The starting design is a nanobody that rests its three CDR loops and part of its framework against xanthine-guanine phosphoribosyltransferase from Nitrobacter hamburgensis.

Target sequence: MTANTTPGKAFPVSWDQFHRDCRALTWRLNETGPFHAVVAITRGGLVPAAIVARELGVRVIDTVCIVSYDHNQKSELKVLKDISDATAKLGGGTGKGLLIVDDLVDTGATARVVRAMIPDAHFAAVYAKPLGKPLVDTFITEVSQDTWIYFPWDLDLAFAPPLRDGAA

Starting nanobody: QVQLVESGGGLVQAGGSLRLSCAASGRTFDIDIMAWFRRAPGKEREFVAAISLSEGITYYTDSVKGRFTISRDHAKNTVSLQMNSLRPEDTAVYYCAAIYYDPELGGFKTSWGQGTRVTVSA

Predicted starting complex, target first:
């Protein structure tokens, strides 16, 4: 029922700001490593994972693809792609020494699935909301649950409301 | 702390079935996820199946889908793994895991059982 609600707060992020936040995340993660591989949660984790892996000198990058869909008015999660056997071996089977990267942990539903599969991995996100924050080991900025984050790949040249539904 | 005890392992012929159980005690109300992992001789531990205790949602590794079923018994504080159509490659020590948030440490923690041995003969 809360889909398409009016935004509470806007948090637009430029490419320059996002890059700086990813580098800051890397700085915090450097205290934890070393890591054997980076695992991006697709799609949003791909950009920060590339930056983080480069900065930490981690050459192995893998992905986990988890999608949600509605069924009987509730969201369900499905793992479409898991990490490879090679990546799993680098993590000792339970994810030890693996670094999971996402752009945002909102409700934590996706994070919970990944933690079940690789529970010893370190989970990092660039941003976290209160409901997802307990499921993240390292993050840069907490925003409120009702904040809309506009990532650089979602922006045109500037944020603007829809012309016909609230034209300024 | 959470303590876990597995049971139900044994020797079985290929095509057979076994039911593993994991009894949790201690601070069990904080457990978010219960899972089964296994370690075959000479290999690393690998994920088998998990259940989210709050949502009841289950997850399985591909090699066991359709053959294994994880379930929860709320009355007995027990998680079970029903293993059907067993194959020799299912031979392993099976470990129960509890994944819970520890507010004192500020993060998630995993507790492991001692393991129960399953041997599947050809």
């Amino acid at each position: 029922m809360t889909a398409n609600t009016t935004p509470g707060k806007a948090f637009p992020v430029s490419w320059d700001q996002f890059h700086r936040d990813c580098r800051a995340l890397t700085w915090r993660l450097n205290e934890t490593g070393p890591f054997h591989a980076v695992v991006a949660i697709t799609r949003g984790g791909l950009v920060p994972a590339a930056i983080v892996a480069r900065e930490l000198g981690v050459r192995v990058i893998d992905t986990v693809c988890i999608v949600s869909y509605d069924h009987n008015q509730k969201s369900e999660l499905k793992v479409l792609k898991d990490i490879s056997d090679a990546t799993a071996k680098l993590g000792g089977g339970t994810g030890k020494g693996l670094l999971i990267v996402d752009d945002l942990v909102d409700t934590g539903a996706t994070a919970r699935v990944v933690r079940a599969m690789i529970p010893d991995a370190h989970f990092a996100a660039v941003y976290a909301k209160p409901l997802g924050k307990p499921l993240v080991d390292t993050f840069i900025t907490e925003v409120s649950q009702d904040t809309w984050i506009y990532f650089p790949w979602d922006l045109d040249l500037a944020f603007a409301p829809p012309l016909r539904d609230g034209a300024a | 702390q959470v303590q876990l005890v597995e049971s139900g392992g044994g020797l079985v012929q290929a095509g057979g079935s076994l039911r593993l159980s994991c009894a949790a005690s201690g601070r069990t109300f904080d457990i978010d996820i219960m899972a089964w992992f296994r370690r075959a001789p000479g290999k690393e531990r690998e994920f088998v199946a998990a259940i989210s205790l709050s949502e009841g949602i289950t997850y399985y590794t591909d090699s066991v889908k359709g053959r294994f079923t994880i379930s929860r018994d709320h009355a007995k504080n027990t998680v079970s793994l029903q293993m059907n159509s067993l194959r020799p490659e299912d031979t392993a020590v099976y470990y129960c895991a509890a994944i819970y948030y520890d507010p004192e440490l500020g993060g998630f923690k995993t507790s492991w059982g001692q393991g129960t041995r399953v041997t599947v003969s050809a």

Numbering runs sequentially along each chain, without an antibody scheme. Binder Asp32, Ile33, Phe47 and Tyr59 line a target helix carrying Arg112, Val113, Ala116 and Met117. Binder Phe37 and Trp112 cover target Thr94 and Pro119, while CDR3 reaches target Arg115, Pro119, Pro134 and Leu135. All structures and binding effects here are computed and would need confirming by experiment. Each trial modifies the baseline, meaning the best design so far.

## Trial 1: position 59

The substitution p.Tyr59Ile replaces a CDR2 ring lying against target Val113 and Ala116. It is predicted to boost binding and enters the baseline. Isoleucine keeps target Val113 and trades Ala116 for Met117, so it may fit this hydrophobic patch better, at least in the starting loop.

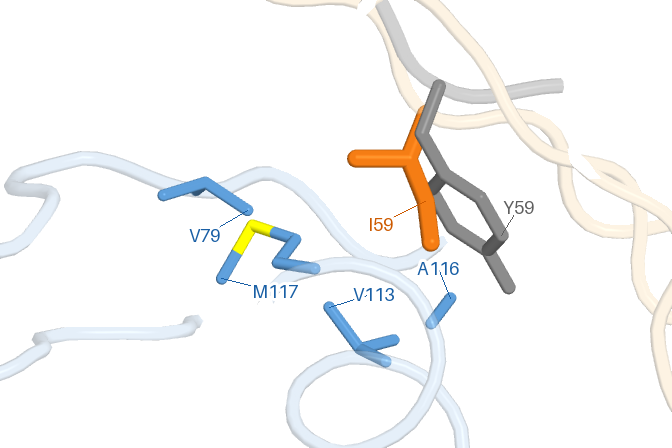
The p.Tyr59Ile site, with the old side chain gray, the new one orange, and target Val79, Val113, Ala116 and Met117 blue. Throughout, dashed lines are the polar contacts of just the one model drawn; some don't hold up in repeat predictions, and the text doesn't count them.

## Trial 2: positions 107 and 108

In CDR3, p.Gly107Arg + p.Phe108Met changes a glycine without steady contacts and a ring touching target Arg115, Pro134 and Leu135. The result is a slight predicted gain, and both are kept. Methionine holds the same partners, while arginine grazes target Asp137. Either flexible packing or charge attraction could be responsible.

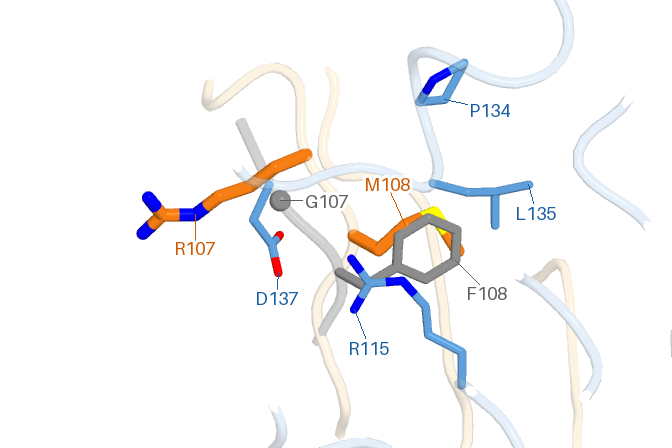
The p.Gly107Arg + p.Phe108Met pair with target Arg115, Pro134, Leu135 and Asp137.

## Trial 3: position 32

In CDR1, p.Asp32Glu lengthens an acid that packs against and forms a salt bridge with target Arg112. Predicted affinity hardly moves, so aspartate stays. Glutamate keeps the bridge without the packing, suggesting that charge matters more than length.

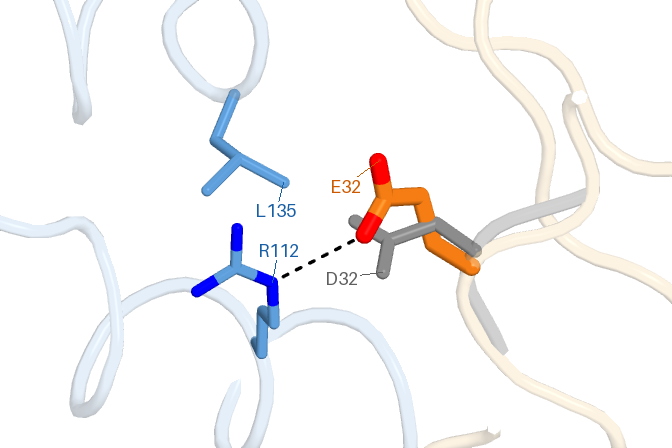
The p.Asp32Glu site with target Arg112 and Leu135.

## Trial 4: position 54

With p.Ser54Thr, a CDR2 residue skimming target Arg112 gains a methyl group. No real change in binding is predicted, and the baseline stands. Threonine remains just as peripheral, though binder Ile57 now settles against target Leu77.

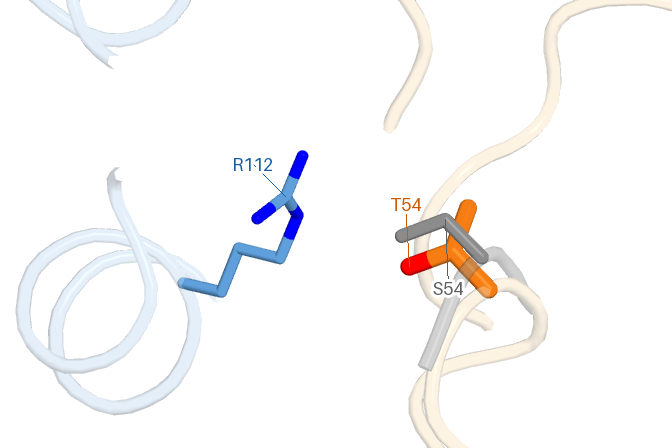
The p.Ser54Thr site beside target Arg112.

## Trial 5: positions 52, 54, 57 and 109

Next is p.Ser52Ile + p.Ser54Arg + p.Ile57Ser + p.Lys109Ser. Both original serines brush target Arg112, the isoleucine brushes target Leu77, and the lysine has no steady partner. Predicted affinity increases, and all four join the baseline.

Binder Ile52 now packs against target Arg112, while the new serines make no lasting contact. That packing may outweigh two apparent costs: binder Arg54 puts a positive charge near the same arginine, and binder Glu55 loses its salt bridge to it. No substitution is tested alone, so the credit stays shared.

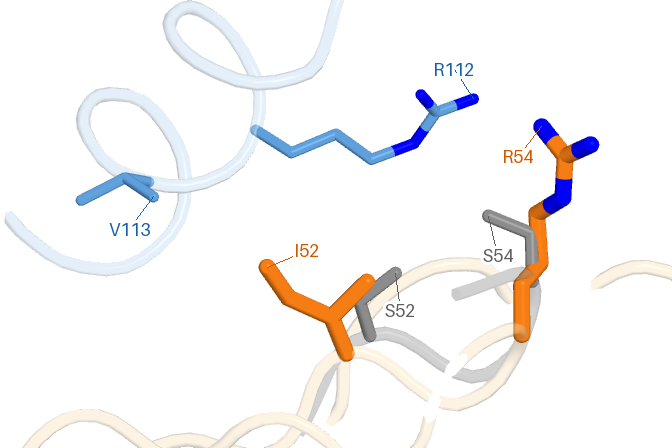
The p.Ser52Ile + p.Ser54Arg pair with target Arg112 and Val113.

## Trial 6: positions 59, 104, 107 and 109

In p.Ile59Tyr + p.Glu104Ser + p.Arg107Gly + p.Ser109Lys, the outgoing isoleucine touches target Val113 and Met117, the arginine grazes target Asp137, and the others lack partners. The set is predicted to be neutral and is dropped. Tyrosine meets target Val113 and hydrogen-bonds to the Leu77 backbone, and binder Ile52 also reaches Val113, possibly offsetting the lost Met117 contact.

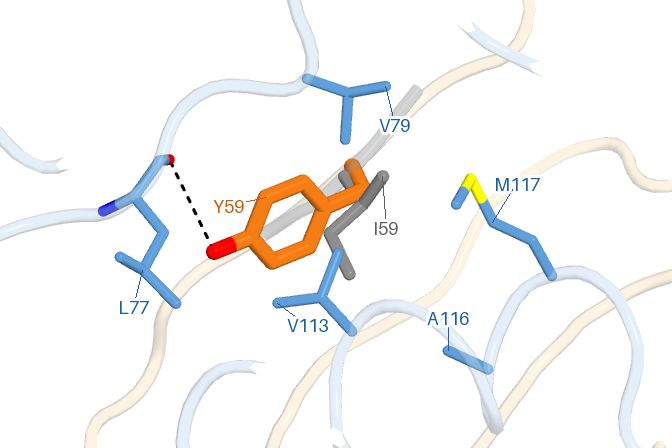
The p.Ile59Tyr site with target Leu77, Val113 and Met117.

## Trial 7: positions 32 and 59

The pair p.Asp32Glu + p.Ile59Leu alters the acid bridging to target Arg112 and the side chain on target Val113 and Met117. Expected binding stays level, and neither is kept. The bridge survives, but leucine holds only Val113. New contacts, including a hydrogen bond from binder Thr110 to the target Pro119 backbone, may compensate.

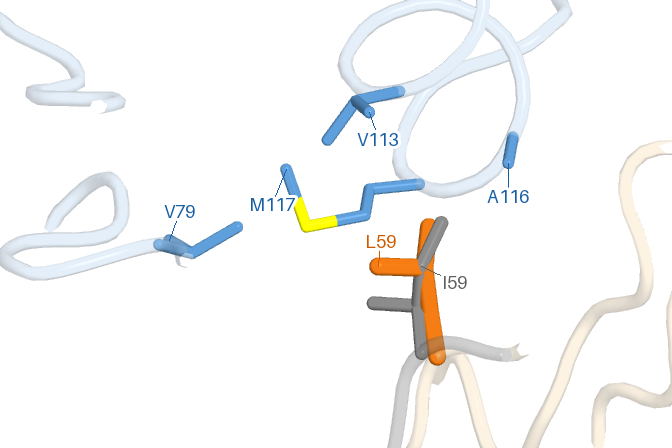
The p.Ile59Leu site with target Val113, Ala116 and Met117.

## Trial 8: positions 52, 99, 105 and 107

Here p.Ile52Leu + p.Ile99Thr + p.Leu105Asp + p.Arg107Pro replaces residues that respectively touch target Arg112, target Pro119, nothing steadily, and the edge of target Asp137. Predicted affinity is similar, leaving the baseline unchanged. Leucine retains Arg112, threonine loosens on Pro119, and proline lies against target Val136 and Asp137. Binder Glu55 regains its salt bridge while some helix packing disappears, so gains and losses plausibly cancel.

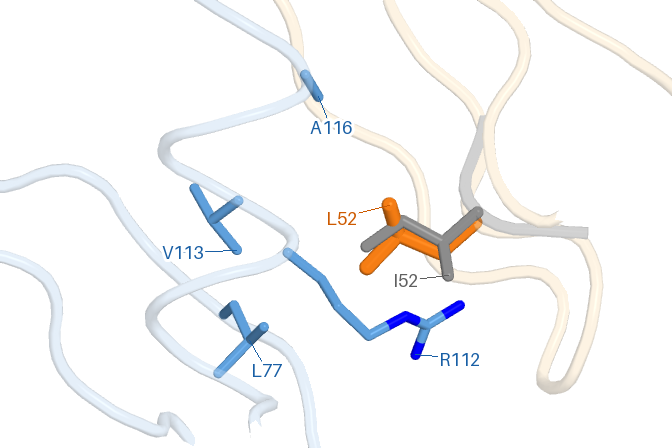
The p.Ile52Leu site with target Leu77, Arg112 and Val113.

## Trial 9: positions 33, 54, 101 and 110

This trial makes p.Ile33Val + p.Arg54Ser + p.Tyr101Ser + p.Thr110Val. The isoleucine contacts target Arg112 and Ala116, the arginine sits near target Arg112, and the tyrosine and threonine rest on target Pro134 and Pro119 respectively. A slight predicted loss follows, and the set is discarded.

Binder Val33 reaches only Ala116, Ser101 scarcely meets Pro134, and Val110 keeps Pro119. Thinner packing may cost more than removing the charge repulsion returns.

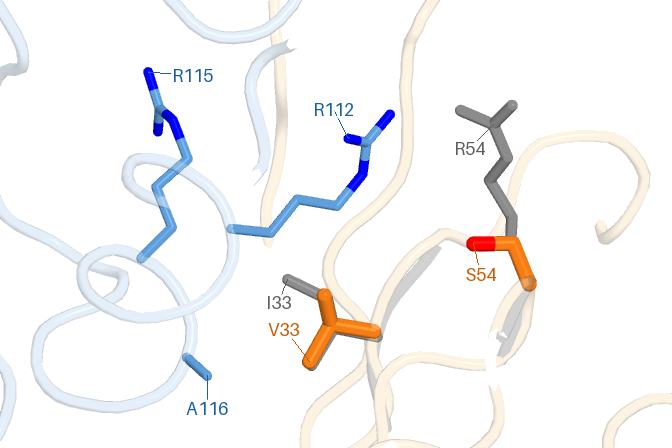
The p.Ile33Val + p.Arg54Ser pair with target Arg112, Arg115 and Ala116.

## Trial 10: position 107

On its own, p.Arg107Ile removes the charge grazing target Asp137. It is expected neither to help nor to hurt, so arginine remains. Isoleucine lightly touches target Pro134, Val136 and Asp137, and binder Met108 gains a backbone hydrogen bond to Pro134. The positive charge looks dispensable.

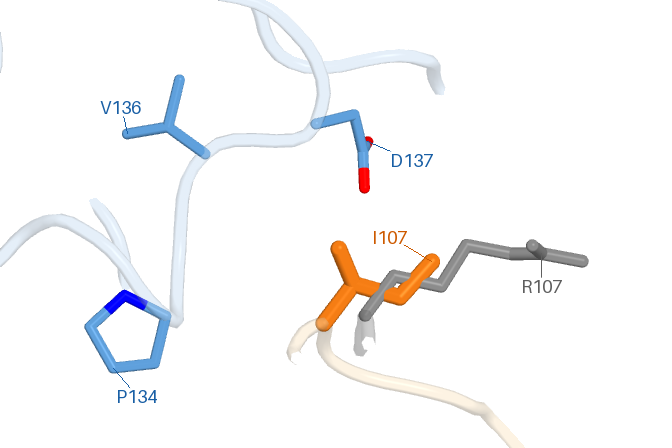
The p.Arg107Ile site with target Pro134, Val136 and Asp137.

## Trial 11: positions 54 and 101

With p.Arg54Glu + p.Tyr101Phe, the charge near target Arg112 reverses and the ring on target Pro134 loses its hydroxyl. Predicted binding holds steady, and so does the baseline. Phenylalanine preserves the ring contact, while glutamate only skims Arg112, perhaps too loosely to benefit from its opposite charge.

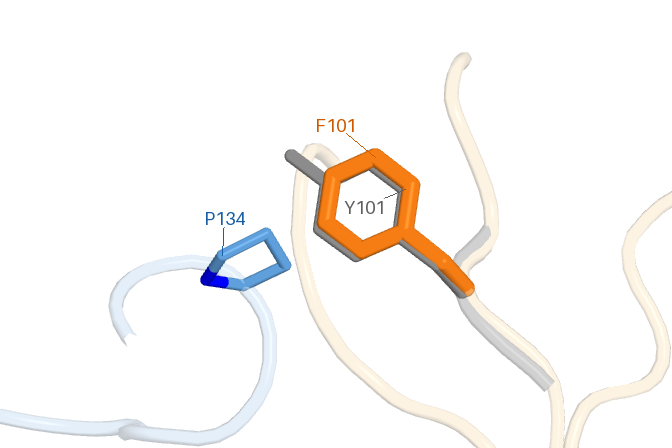
The p.Tyr101Phe site beside target Pro134.

## Trial 12: positions 33 and 50

The substitutions p.Ile33His + p.Ala50Ile change an isoleucine on target Arg112 and Ala116 and an alanine just reaching Ala116. The predicted loss is large, and both are rejected. The nanobody cannot be placed reliably, so no new contacts can be read. Crowding around target Ala116 is one possible cause.

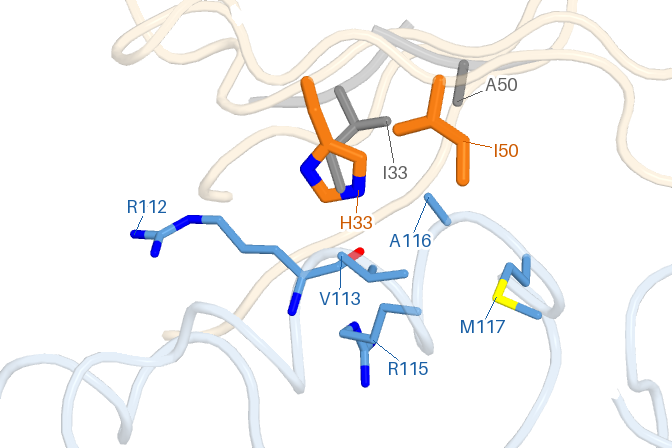
The p.Ile33His + p.Ala50Ile pair with target Arg112, Ala116 and neighbouring helix residues.

## Trial 13: positions 54 and 59

In CDR2, p.Arg54Ile + p.Ile59Thr removes the charge near target Arg112 and makes the side chain on target Val113 and Met117 more polar. Modelled affinity is essentially unchanged, and neither is adopted. Binder Ile54 finds no steady partner, and threonine only brushes target Val79 and Val113. Relieved repulsion, or binder Phe37 picking up target Met117, may balance the lost packing.

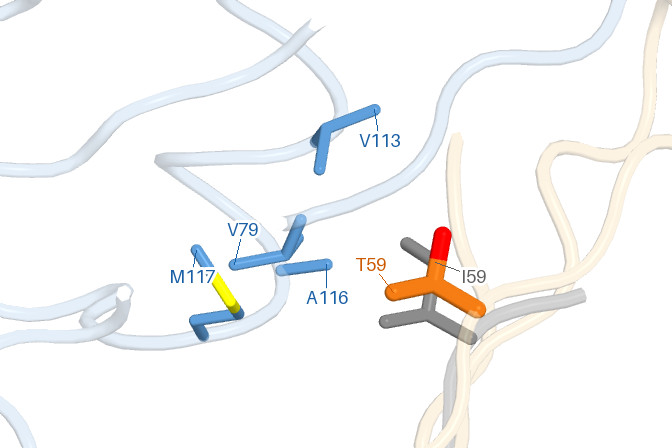
The p.Ile59Thr site with target Val79, Val113 and Met117.

## Trial 14: positions 29, 55, 59 and 104

Of the residues replaced in p.Phe29Ser + p.Glu55Asp + p.Ile59Tyr + p.Glu104Ser, only isoleucine has steady partners, target Val113 and Met117. Predicted binding matches the baseline, which stays. Tyrosine keeps Val113 and the other three remain unengaged. Binder Phe37 again takes up Met117, perhaps filling the gap.

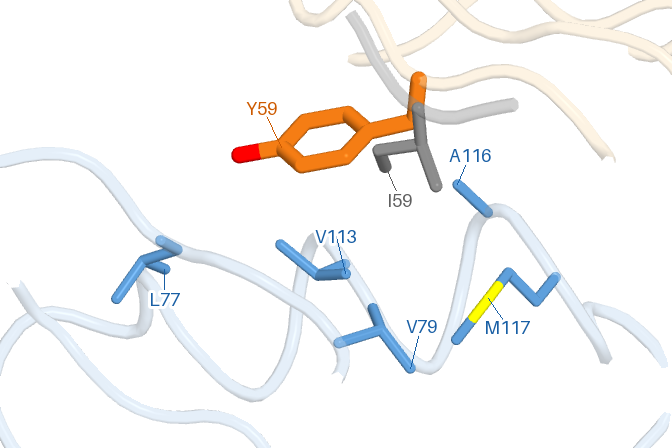
The p.Ile59Tyr site with target Val113, Ala116 and Met117.

## Trial 15: positions 29, 55, 59 and 109

The related set p.Phe29Ser + p.Glu55Asp + p.Ile59Tyr + p.Ser109Lys also changes three unengaged residues and the isoleucine on target Val113 and Met117. It brings no appreciable predicted gain or loss and is set aside. Binder Tyr59 and Ile52 both contact target Val113, hinting that the remodelled CDR2 accommodates tyrosine better than the original did.

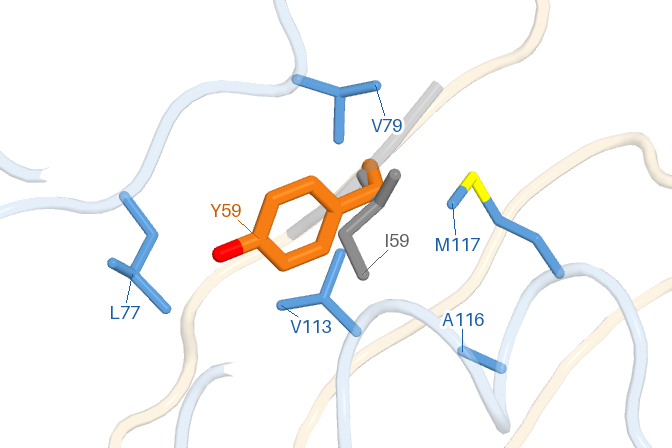
The p.Ile59Tyr site with target Leu77, Val79 and Val113.

## Trial 16: positions 30 and 52

In p.Asp30Leu + p.Ile52Met, the aspartate has no lasting contact and the isoleucine leans on target Arg112. Expected affinity is about the same, so neither carries forward. Leucine stays unengaged, while methionine spans target Arg112 and Val113. Binder Glu55 recovers its salt bridge, but packing lost by binder Asp32, Ile59 and Trp112 may cancel the benefit.

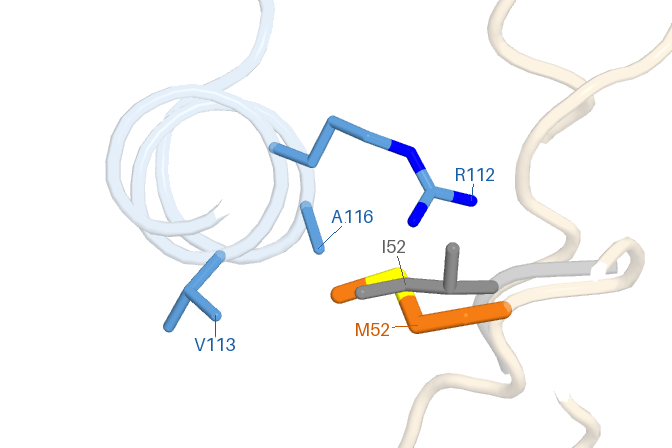
The p.Ile52Met site with target Arg112, Val113 and Ala116.

## Trial 17: positions 33 and 110

The pair p.Ile33Trp + p.Thr110Leu enlarges one side chain on target Arg112 and Ala116 and another on target Pro119. It is predicted to diminish binding sharply and is rejected. Both keep their partners, and tryptophan adds target Arg115. Among other shifts, binder Arg107 gains a salt bridge to target Asp137, while binder Ile59 and Ile99 lose target Met117 and Pro119 respectively. These contacts do not explain so large a loss, though the bulky indole may strain the fit.

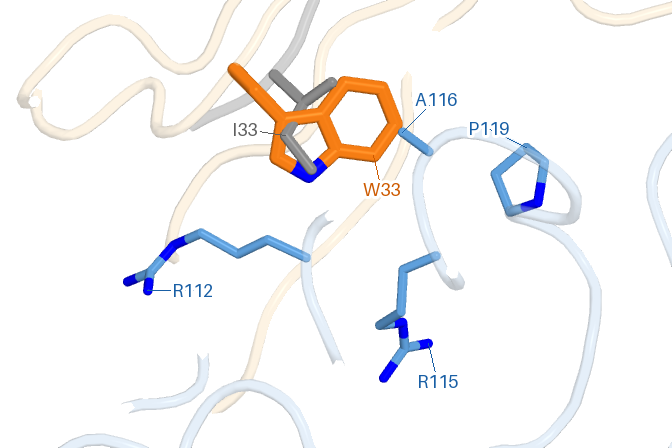
The p.Ile33Trp site with target Arg112, Arg115, Ala116 and Pro119.

## The resulting design

The best design is the baseline from trial 5, a large predicted gain over the start. It carries p.Ser52Ile + p.Ser54Arg + p.Ile57Ser + p.Tyr59Ile + p.Gly107Arg + p.Phe108Met + p.Lys109Ser, and its interface is modelled with confidence.

Final nanobody: QVQLVESGGGLVQAGGSLRLSCAASGRTFDIDIMAWFRRAPGKEREFVAAIILREGSTIYTDSVKGRFTISRDHAKNTVSLQMNSLRPEDTAVYYCAAIYYDPELGRMSTSWGQGTRVTVSA

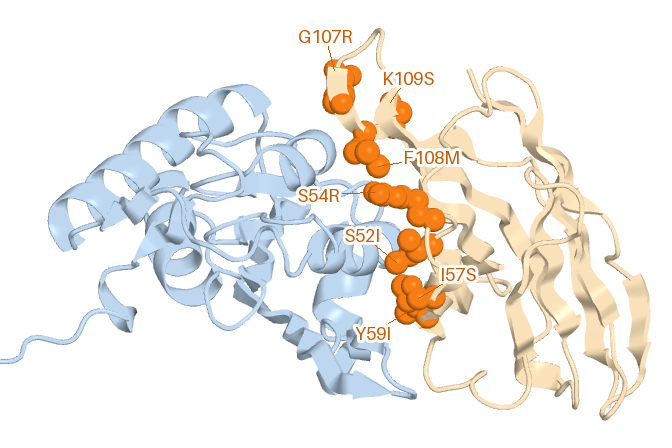
The whole final complex, with the target pale blue, the binder pale orange, and side chains that differ from the start as orange spheres.

The predictions favor a binder that covers the target helix with medium-sized hydrophobic side chains. Around target Arg112, that means Ile33 and an isoleucine, leucine or methionine at 52, alongside either acid at 32. Binder Ile59, on target Val113 and Met117, is the only gain isolated by a single substitution, although later combinations tolerate tyrosine, leucine and threonine there.

Toward target Pro134, the favored designs have an aromatic ring at 101 and methionine at 108. Binder Ile99 and Thr110 cover target Pro119, and framework Phe37, Phe47 and Trp112 supply further packing but are never varied. Binder positions 54 and 107 accept quite different chemistries.

The main thing to avoid is extra bulk facing target Ala116. Both large predicted losses put a ring at binder position 33, and one also enlarges Ala50, while the slight loss includes shrinking Ile33. Each involves other substitutions, so the cause is inferred, but the predictions favor keeping isoleucine at 33 and a small residue at 50.